The binder covers a patch of a SIMPL domain-containing protein from Neisseriaceae where a helix runs beside a β-strand. The helix presents a mix of charged, polar and greasy side chains, and the strand offers backbone groups with which another strand can pair.

Target sequence: MKKIVLAGLMGLAVAGLARAEALNYGLVSLSESVSRPIARDQMVLVLNIEEQGKEREAVANAVTRKVNAVLQQARQHSQFNTTLQSRSAYPQSDYVNGRRVDKGWQDSASIKVESKDMAALNAFAAKVQSQAAISDIQYTVSTASMQANETELTREALQRFNARAAMIAQNLGGSGYKIVQLNIGNSSDNISTPLAYGGVMRAKADAAPVQDSAPGEAQLRLDVSGQIQVQGLR

Starting binder, an 80-residue miniprotein: MREEFKHYWIEFEFDEDDEEYKKAMEELILKLEQRDGVKVYAKGNRLELYVDPDEFEEVLVELADVMFKFRRILHIRFRF

The binder's second helix lies against T151, R155 and L158 of the target helix. Its fourth strand pairs with the target strand at V180, L182 and I184, and its N-terminus sits by target Y177. All structures and outcomes here are computed, with binding judged from predicted interfaces rather than measured. Each variant is built on and compared with the parent sequence, the best design up to that point. Mutations always refer to the binder.

What does M1F do at the binder's N-terminus?

Result: The modelled interaction gets much weaker. M1 only grazes target A166, S175, G176 and Y177. The phenylalanine finds no lasting contact, and the binder adopts a different pose. Losing such light contacts hardly explains so large an effect.

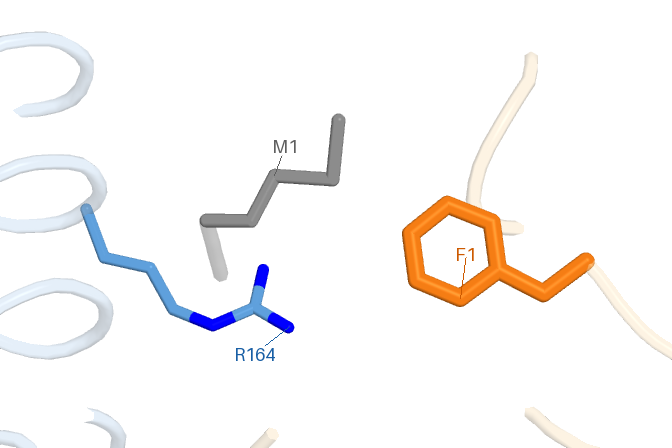
M1F near target R164, with the old binder laid onto the new pose; in close-ups the old side chain is gray, the new one orange and target residues blue. Each close-up shows one of several predicted models, with close polar atoms joined by dashes; only those that persist from model to model count as bonds in the text.

How does M1I fare at the same position?

Result: Again the modelled interaction is far weaker, and this time the binder cannot be placed with confidence. Isoleucine and phenylalanine are both hydrophobic but less flexible than methionine. That flexibility may matter, though the contacts do not establish it.

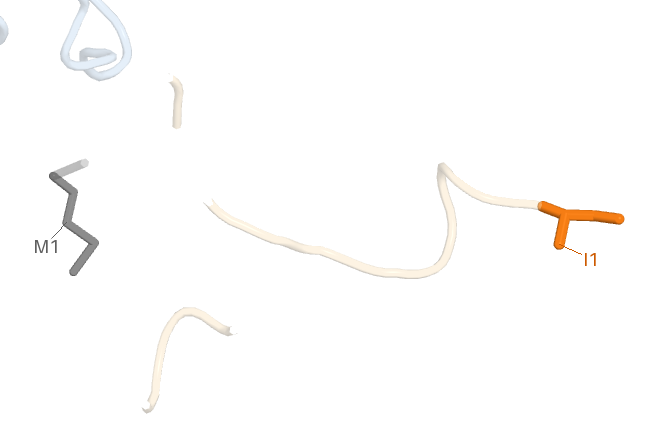
M1I laid onto the earlier design's pose, with no target residue close enough to draw.

What happens with F68M+F78L, in the second helix and fourth strand?

Result: The pair greatly weakens the modelled interaction, leaving no reliable pose. In the parent sequence, F68 nestles against target E150, I184, G185, N186 and L222. F78 lies along I179 through L182 and forms a backbone hydrogen bond with V180. The replacements are still greasy but may cover less surface than the rings. Their separate effects are unknown.

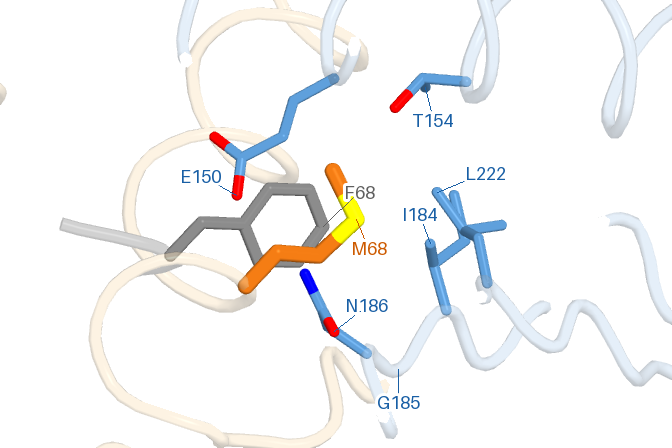
F68M with target E150, T154, I184, G185, N186 and L222.

What about M1Q+E3Q+E57R+D65N?

Result: The modelled interaction gets weaker. The binder changes pose, and Q1, Q3 and N65 hold no steady contacts. Gone are E3's backbone hydrogen bond with target Y177, its packing against Q231 and D65's hydrogen bond to T151. R57 rests against N171, where E57 formed a salt bridge with R155. Removing three acids plausibly suits that arginine-bearing surface poorly, but no single mutation can be blamed.

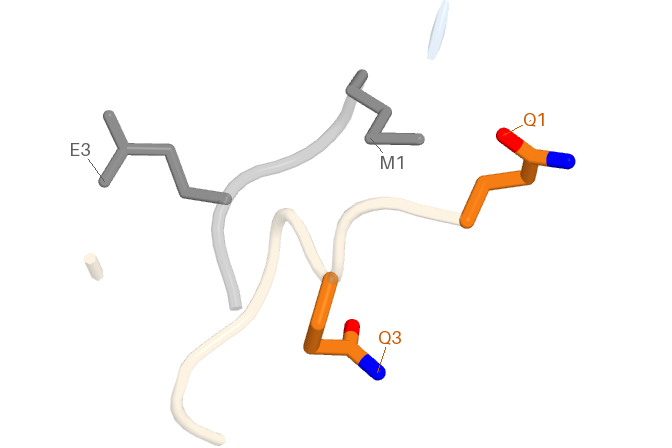
E3Q and M1Q, with the old binder laid onto the new pose and no target residue close enough to draw.

How does the binder respond to E57Y+L60F+A64N+F80W?

Result: A much weaker modelled interaction follows, with no trustworthy placement. Before the change, E57 pairs with target R155, L60 leans on L158, A64 brushes T154 and I184, and terminal F80 rests on K178. All four replacements are larger, so crowding is a reasonable guess, and the tyrosine also gives up the charge needed for a salt bridge.

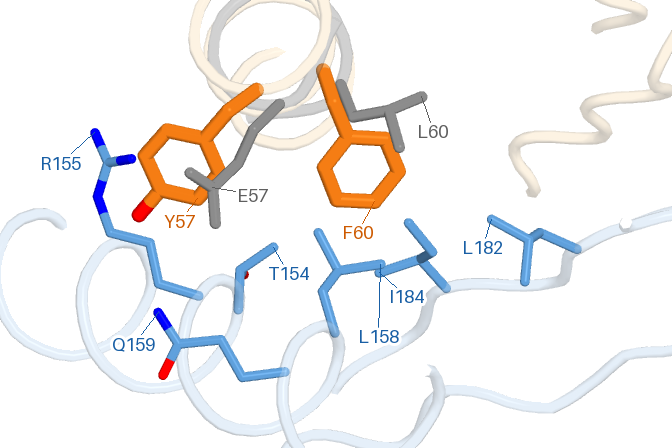
L60F and E57Y laid onto the earlier design's pose, with target T154, R155, L158, Q159, L182 and I184.

Where does R2N+E3I+V61F+R77Q lead?

Result: It makes the modelled interaction far weaker, and the pose becomes uncertain. Binder R2 and E3 originally engage target Y177, while R77 only skims V180 and Q181. V61 fits against T151 and R155, where a phenyl ring might be too bulky, although the other mutations could matter as much.

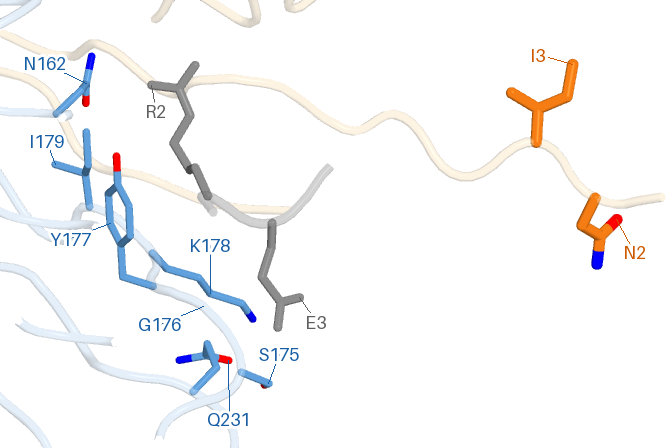
E3I and R2N laid onto the earlier design's pose, with target N162, S175, G176, Y177, K178, I179 and Q231.

What is the effect of shortening two acids with E3D+E57D?

Result: The modelled interaction weakens. Neither aspartate keeps a steady contact, so E3's links to target Y177 and Q231 disappear along with E57's salt bridge to R155. Binder V61 does gain packing against T154. Aspartate retains the charge but is one carbon shorter, which may leave it out of reach.

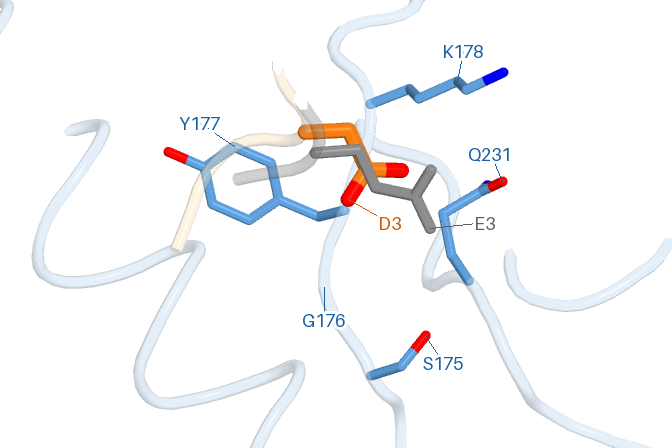
E3D with target S175, G176, Y177, K178 and Q231.

What does I73S do in the loop before the fourth strand?

Result: The modelled interaction gets stronger. I73 packs against target G185, whereas the small, polar serine only brushes I184 and G185. E3's backbone bond to Y177 and F78's packing on L182 also drop out, so the contacts do not explain the gain. Serine may simply suit this loop better. I73S joins the parent sequence.

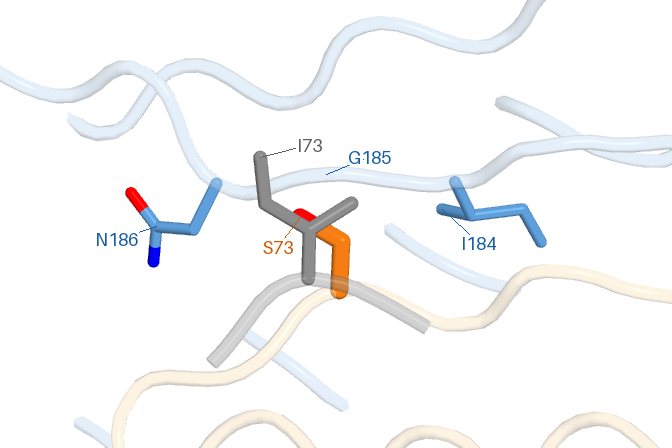
I73S with target I184, G185 and N186.

What comes of reversing a charge in the second helix with E57K?

Result: The modelled interaction becomes much weaker, with no dependable pose. In the current parent sequence, E57 hydrogen-bonds to target Q159. Lysine cannot accept a hydrogen bond as glutamate does, and it brings positive charge near R155. Repulsion is a plausible reason, and would also fit the earlier variant containing E57R.

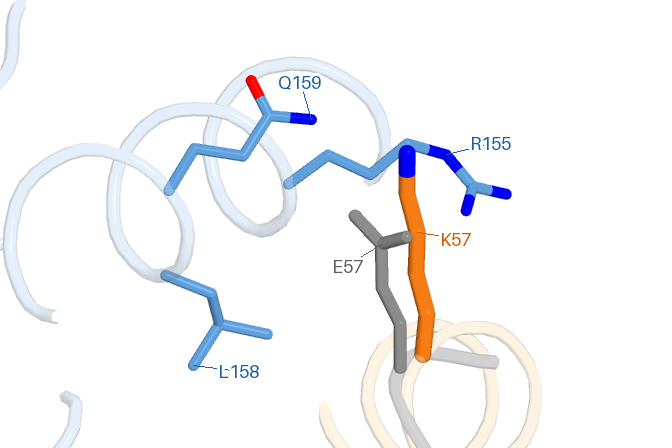
E57K laid onto the earlier design's pose, with target R155, L158 and Q159.

How does Y8K+V61R+K69R+R79P turn out?

Result: This set leaves the modelled interaction far weaker and the binder's position unresolved. Y8 and R79 have no lasting target contacts beforehand, and K69 just grazes Q147. V61, however, packs against target R155, so an arginine there could repel it. Losing Y8 from the first strand or placing proline just after the fourth might also disturb the fold.

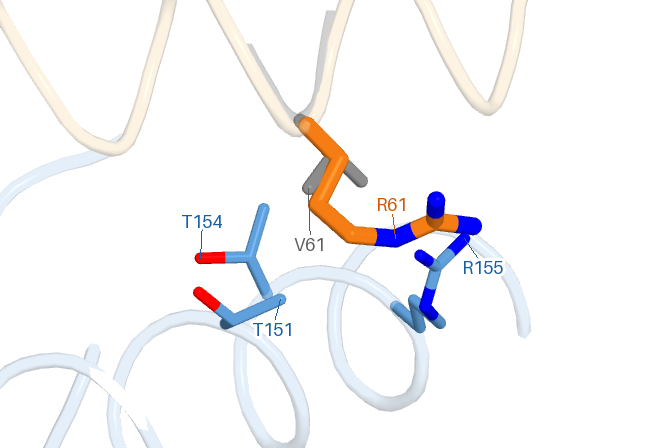
V61R laid onto the earlier design's pose, with target T151, T154 and R155.

What happens with E20I+I76A, in the first helix and fourth strand?

Result: Together they strengthen the modelled interaction. Position 20 has no steady target contact before or after. A76 keeps the backbone hydrogen bond that I76 makes with target L182, since that bond needs no particular side chain. Meanwhile, binder D65 gains packing on T151 and F78 regains it on L182. The smaller alanine may let its neighbors settle closer, but neither mutation is tested alone. Both are carried forward.

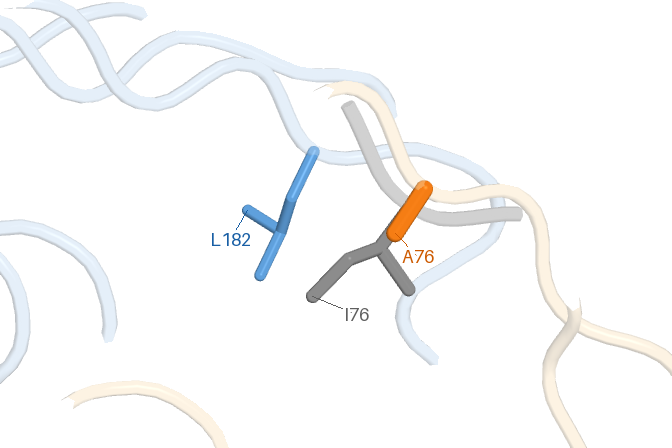
I76A with target L182.

What does F80V do at the C-terminus?

Result: The modelled interaction is essentially unchanged. F80 lies against target K178 and I179, and valine keeps only the K178 contact. The extra reach of the ring seems to add little. The parent sequence retains F80.

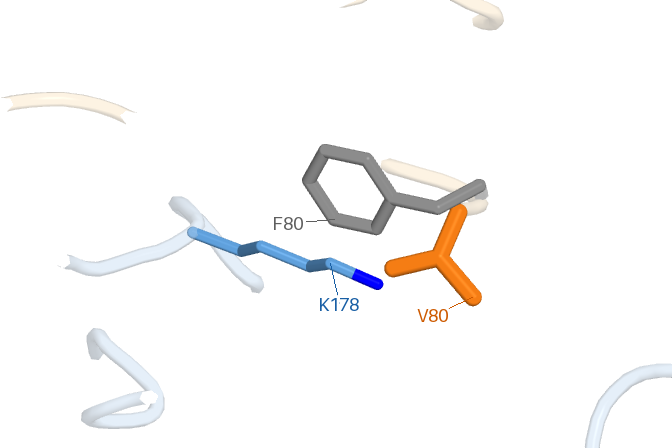
F80V with target K178, with the old binder laid onto the new pose.

And F68V, in the second helix?

Result: Here the modelled interaction gets weaker. Valine still touches target E150, G185 and N186 but loses I184 and L222, the two hydrophobic partners of F68. The pose shifts, and binder F5 picks up packing on K178. This single mutation suggests that position 68 needs enough nonpolar reach to fill the space between the target's helix and strand.

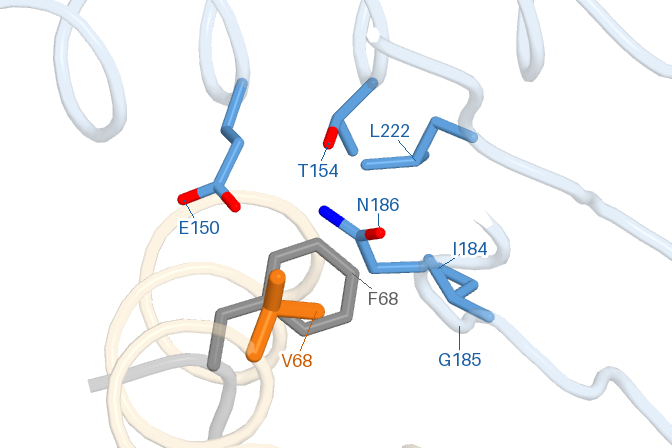
F68V with target E150, T154, I184, G185, N186 and L222.

What does R2M+F12I+E57I+F80N bring?

Result: The modelled interaction grows stronger. R2 has no steady contact in the parent sequence, but M2 packs against target Y177 and I179. I57 trades glutamate's hydrogen bond, by now to N162, for packing on L158. N80 exchanges packing on K178 and I179 for a backbone hydrogen bond to K178, and position 12 still has no steady contact. Elsewhere, binder V61 gains T154, and H75 packs on and hydrogen-bonds to Q181, which F78 lets go.

Covering more hydrophobic surface may be what helps, though the credit cannot be divided. Evidently position 57 need not be acidic. All four mutations enter the parent sequence.

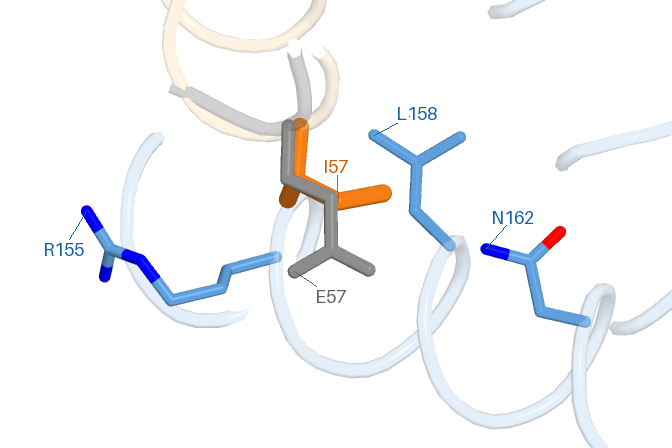
E57I with target R155, L158 and N162, with the old binder laid onto the new pose.

How does L60V+F68Y+S73V+F78W compare?

Result: Its modelled interaction is much weaker. V60 still meets target L158, and V73, like serine, only skims I184 and G185. Y68 keeps E150 and L222 and adds a hydrogen bond to T154, but loses I184, G185 and N186. W78 holds I179 and V180 but loses L182.

The pose shifts. Binder I57 gains R155 and Q159, while M2 loses I179, A64 loses I184, and E3's backbone bond to Y177, present again in the parent sequence, breaks. Most losses lie along the target strand, suggesting that the mutations collectively ease the binder away from it.

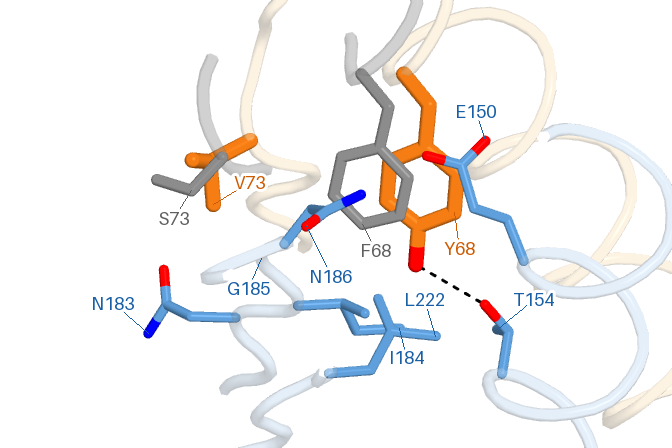
F68Y and S73V with target E150, T154, N183, I184, G185, N186 and L222.

What about R71G, in the loop after the second helix?

Result: The modelled interaction stays about the same. Neither arginine nor glycine makes a lasting target contact, which probably explains why removing the side chain matters so little. R71 stays.

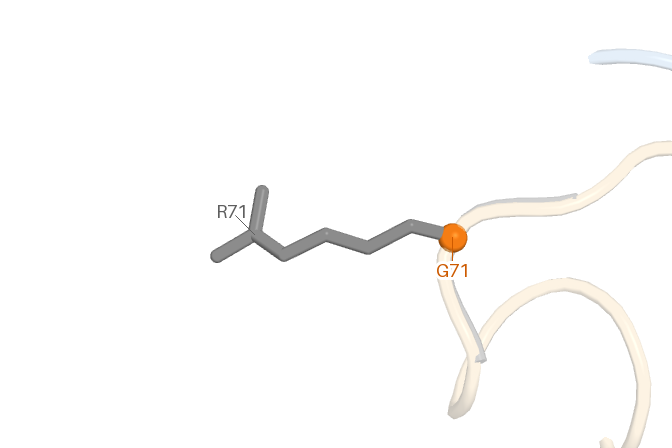
R71G, with no target residue close enough to draw.

What does E3D do on its own?

Result: There is no real change in the modelled interaction, although the backbone bond to target Y177 and binder H75's hydrogen bond to Q181 both disappear. This hints that E57D was the costlier half of the earlier pair, but the parent sequence has changed since then. E3 is kept.

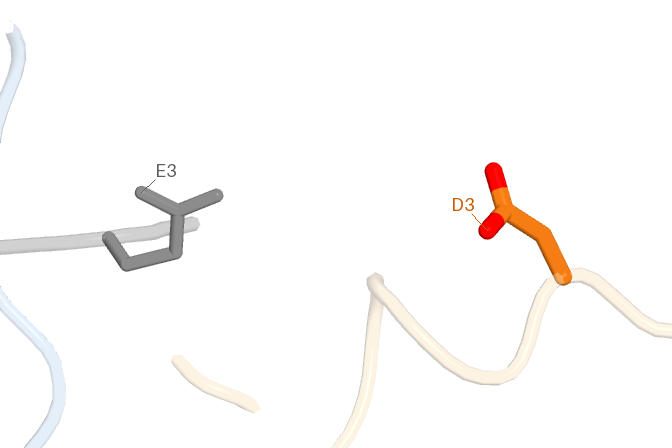
E3D, with the old binder laid onto the new pose and no target residue close enough to draw.

What follows from E3I+K6R+F68L+L74K?

Result: The modelled interaction weakens sharply, and no convincing pose emerges. In the parent sequence, K6 has no steady contact and E3 bonds to the backbone of target Y177. F68 and L74 both pack against I184, with L74 also pairing with its backbone. A smaller side chain at 68 and a charged one at 74 could spoil this hydrophobic cluster, though neither is isolated here.

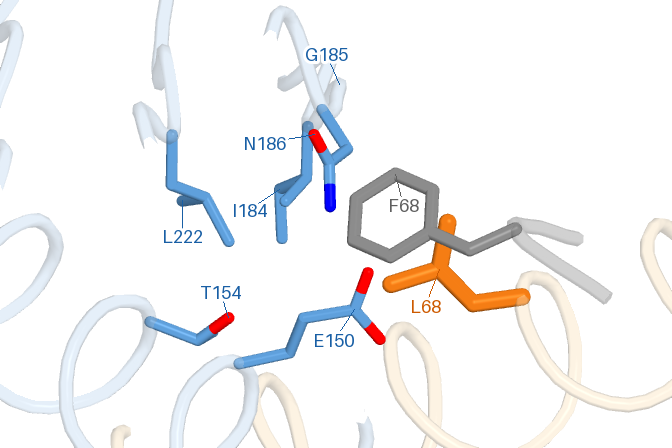
F68L with target E150, T154, I184, G185, N186 and L222.

The best design overall carries R2M+F12I+E20I+E57I+I73S+I76A+F80N. Its modelled interaction is far stronger than that of the starting binder, and its interface is predicted with confidence.

Final sequence: MMEEFKHYWIEIEFDEDDEIYKKAMEELILKLEQRDGVKVYAKGNRLELYVDPDEFIEVLVELADVMFKFRRSLHARFRN

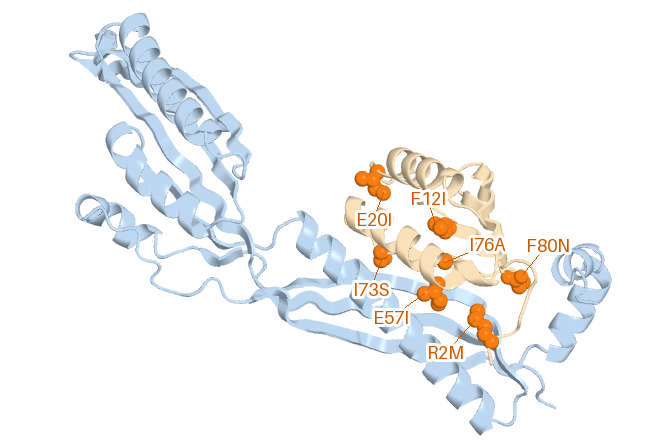
The whole final complex, with the target pale blue, the binder pale orange and side chains that differ from the start as orange spheres.

For this target, the predictions favor a binder that pairs with the strand and lays nonpolar side chains against the neighboring helix. Binder positions 74, 76 and 78 supply backbone hydrogen bonds to target I184, L182 and V180, and alanine is enough at 76. F68 has the clearest side-chain role, reaching I184 and L222, with L74 and F78 covering more of the strand. Every variant that replaces F68 has a weaker modelled interaction, though only valine is tested alone.

Along the target helix, the favored design places medium-sized hydrophobic residues at 57, 60 and 61 against L158, T151, T154 and R155. Two acids flank them, with E58 pairing with R155 and D65 hydrogen-bonding to T151. Methionines at 1 and 2 sit by target Y177, and small, polar serine is preferred to isoleucine at 73. Positions 3, 71 and 80 tolerate some change.

The predictions argue against positive charge at 57 near target R155, shrinking F68, and swapping M1 for phenylalanine or isoleucine. Bulkier residues at 60, 61 and 64 also look unfavorable, though that evidence comes only from combined mutations.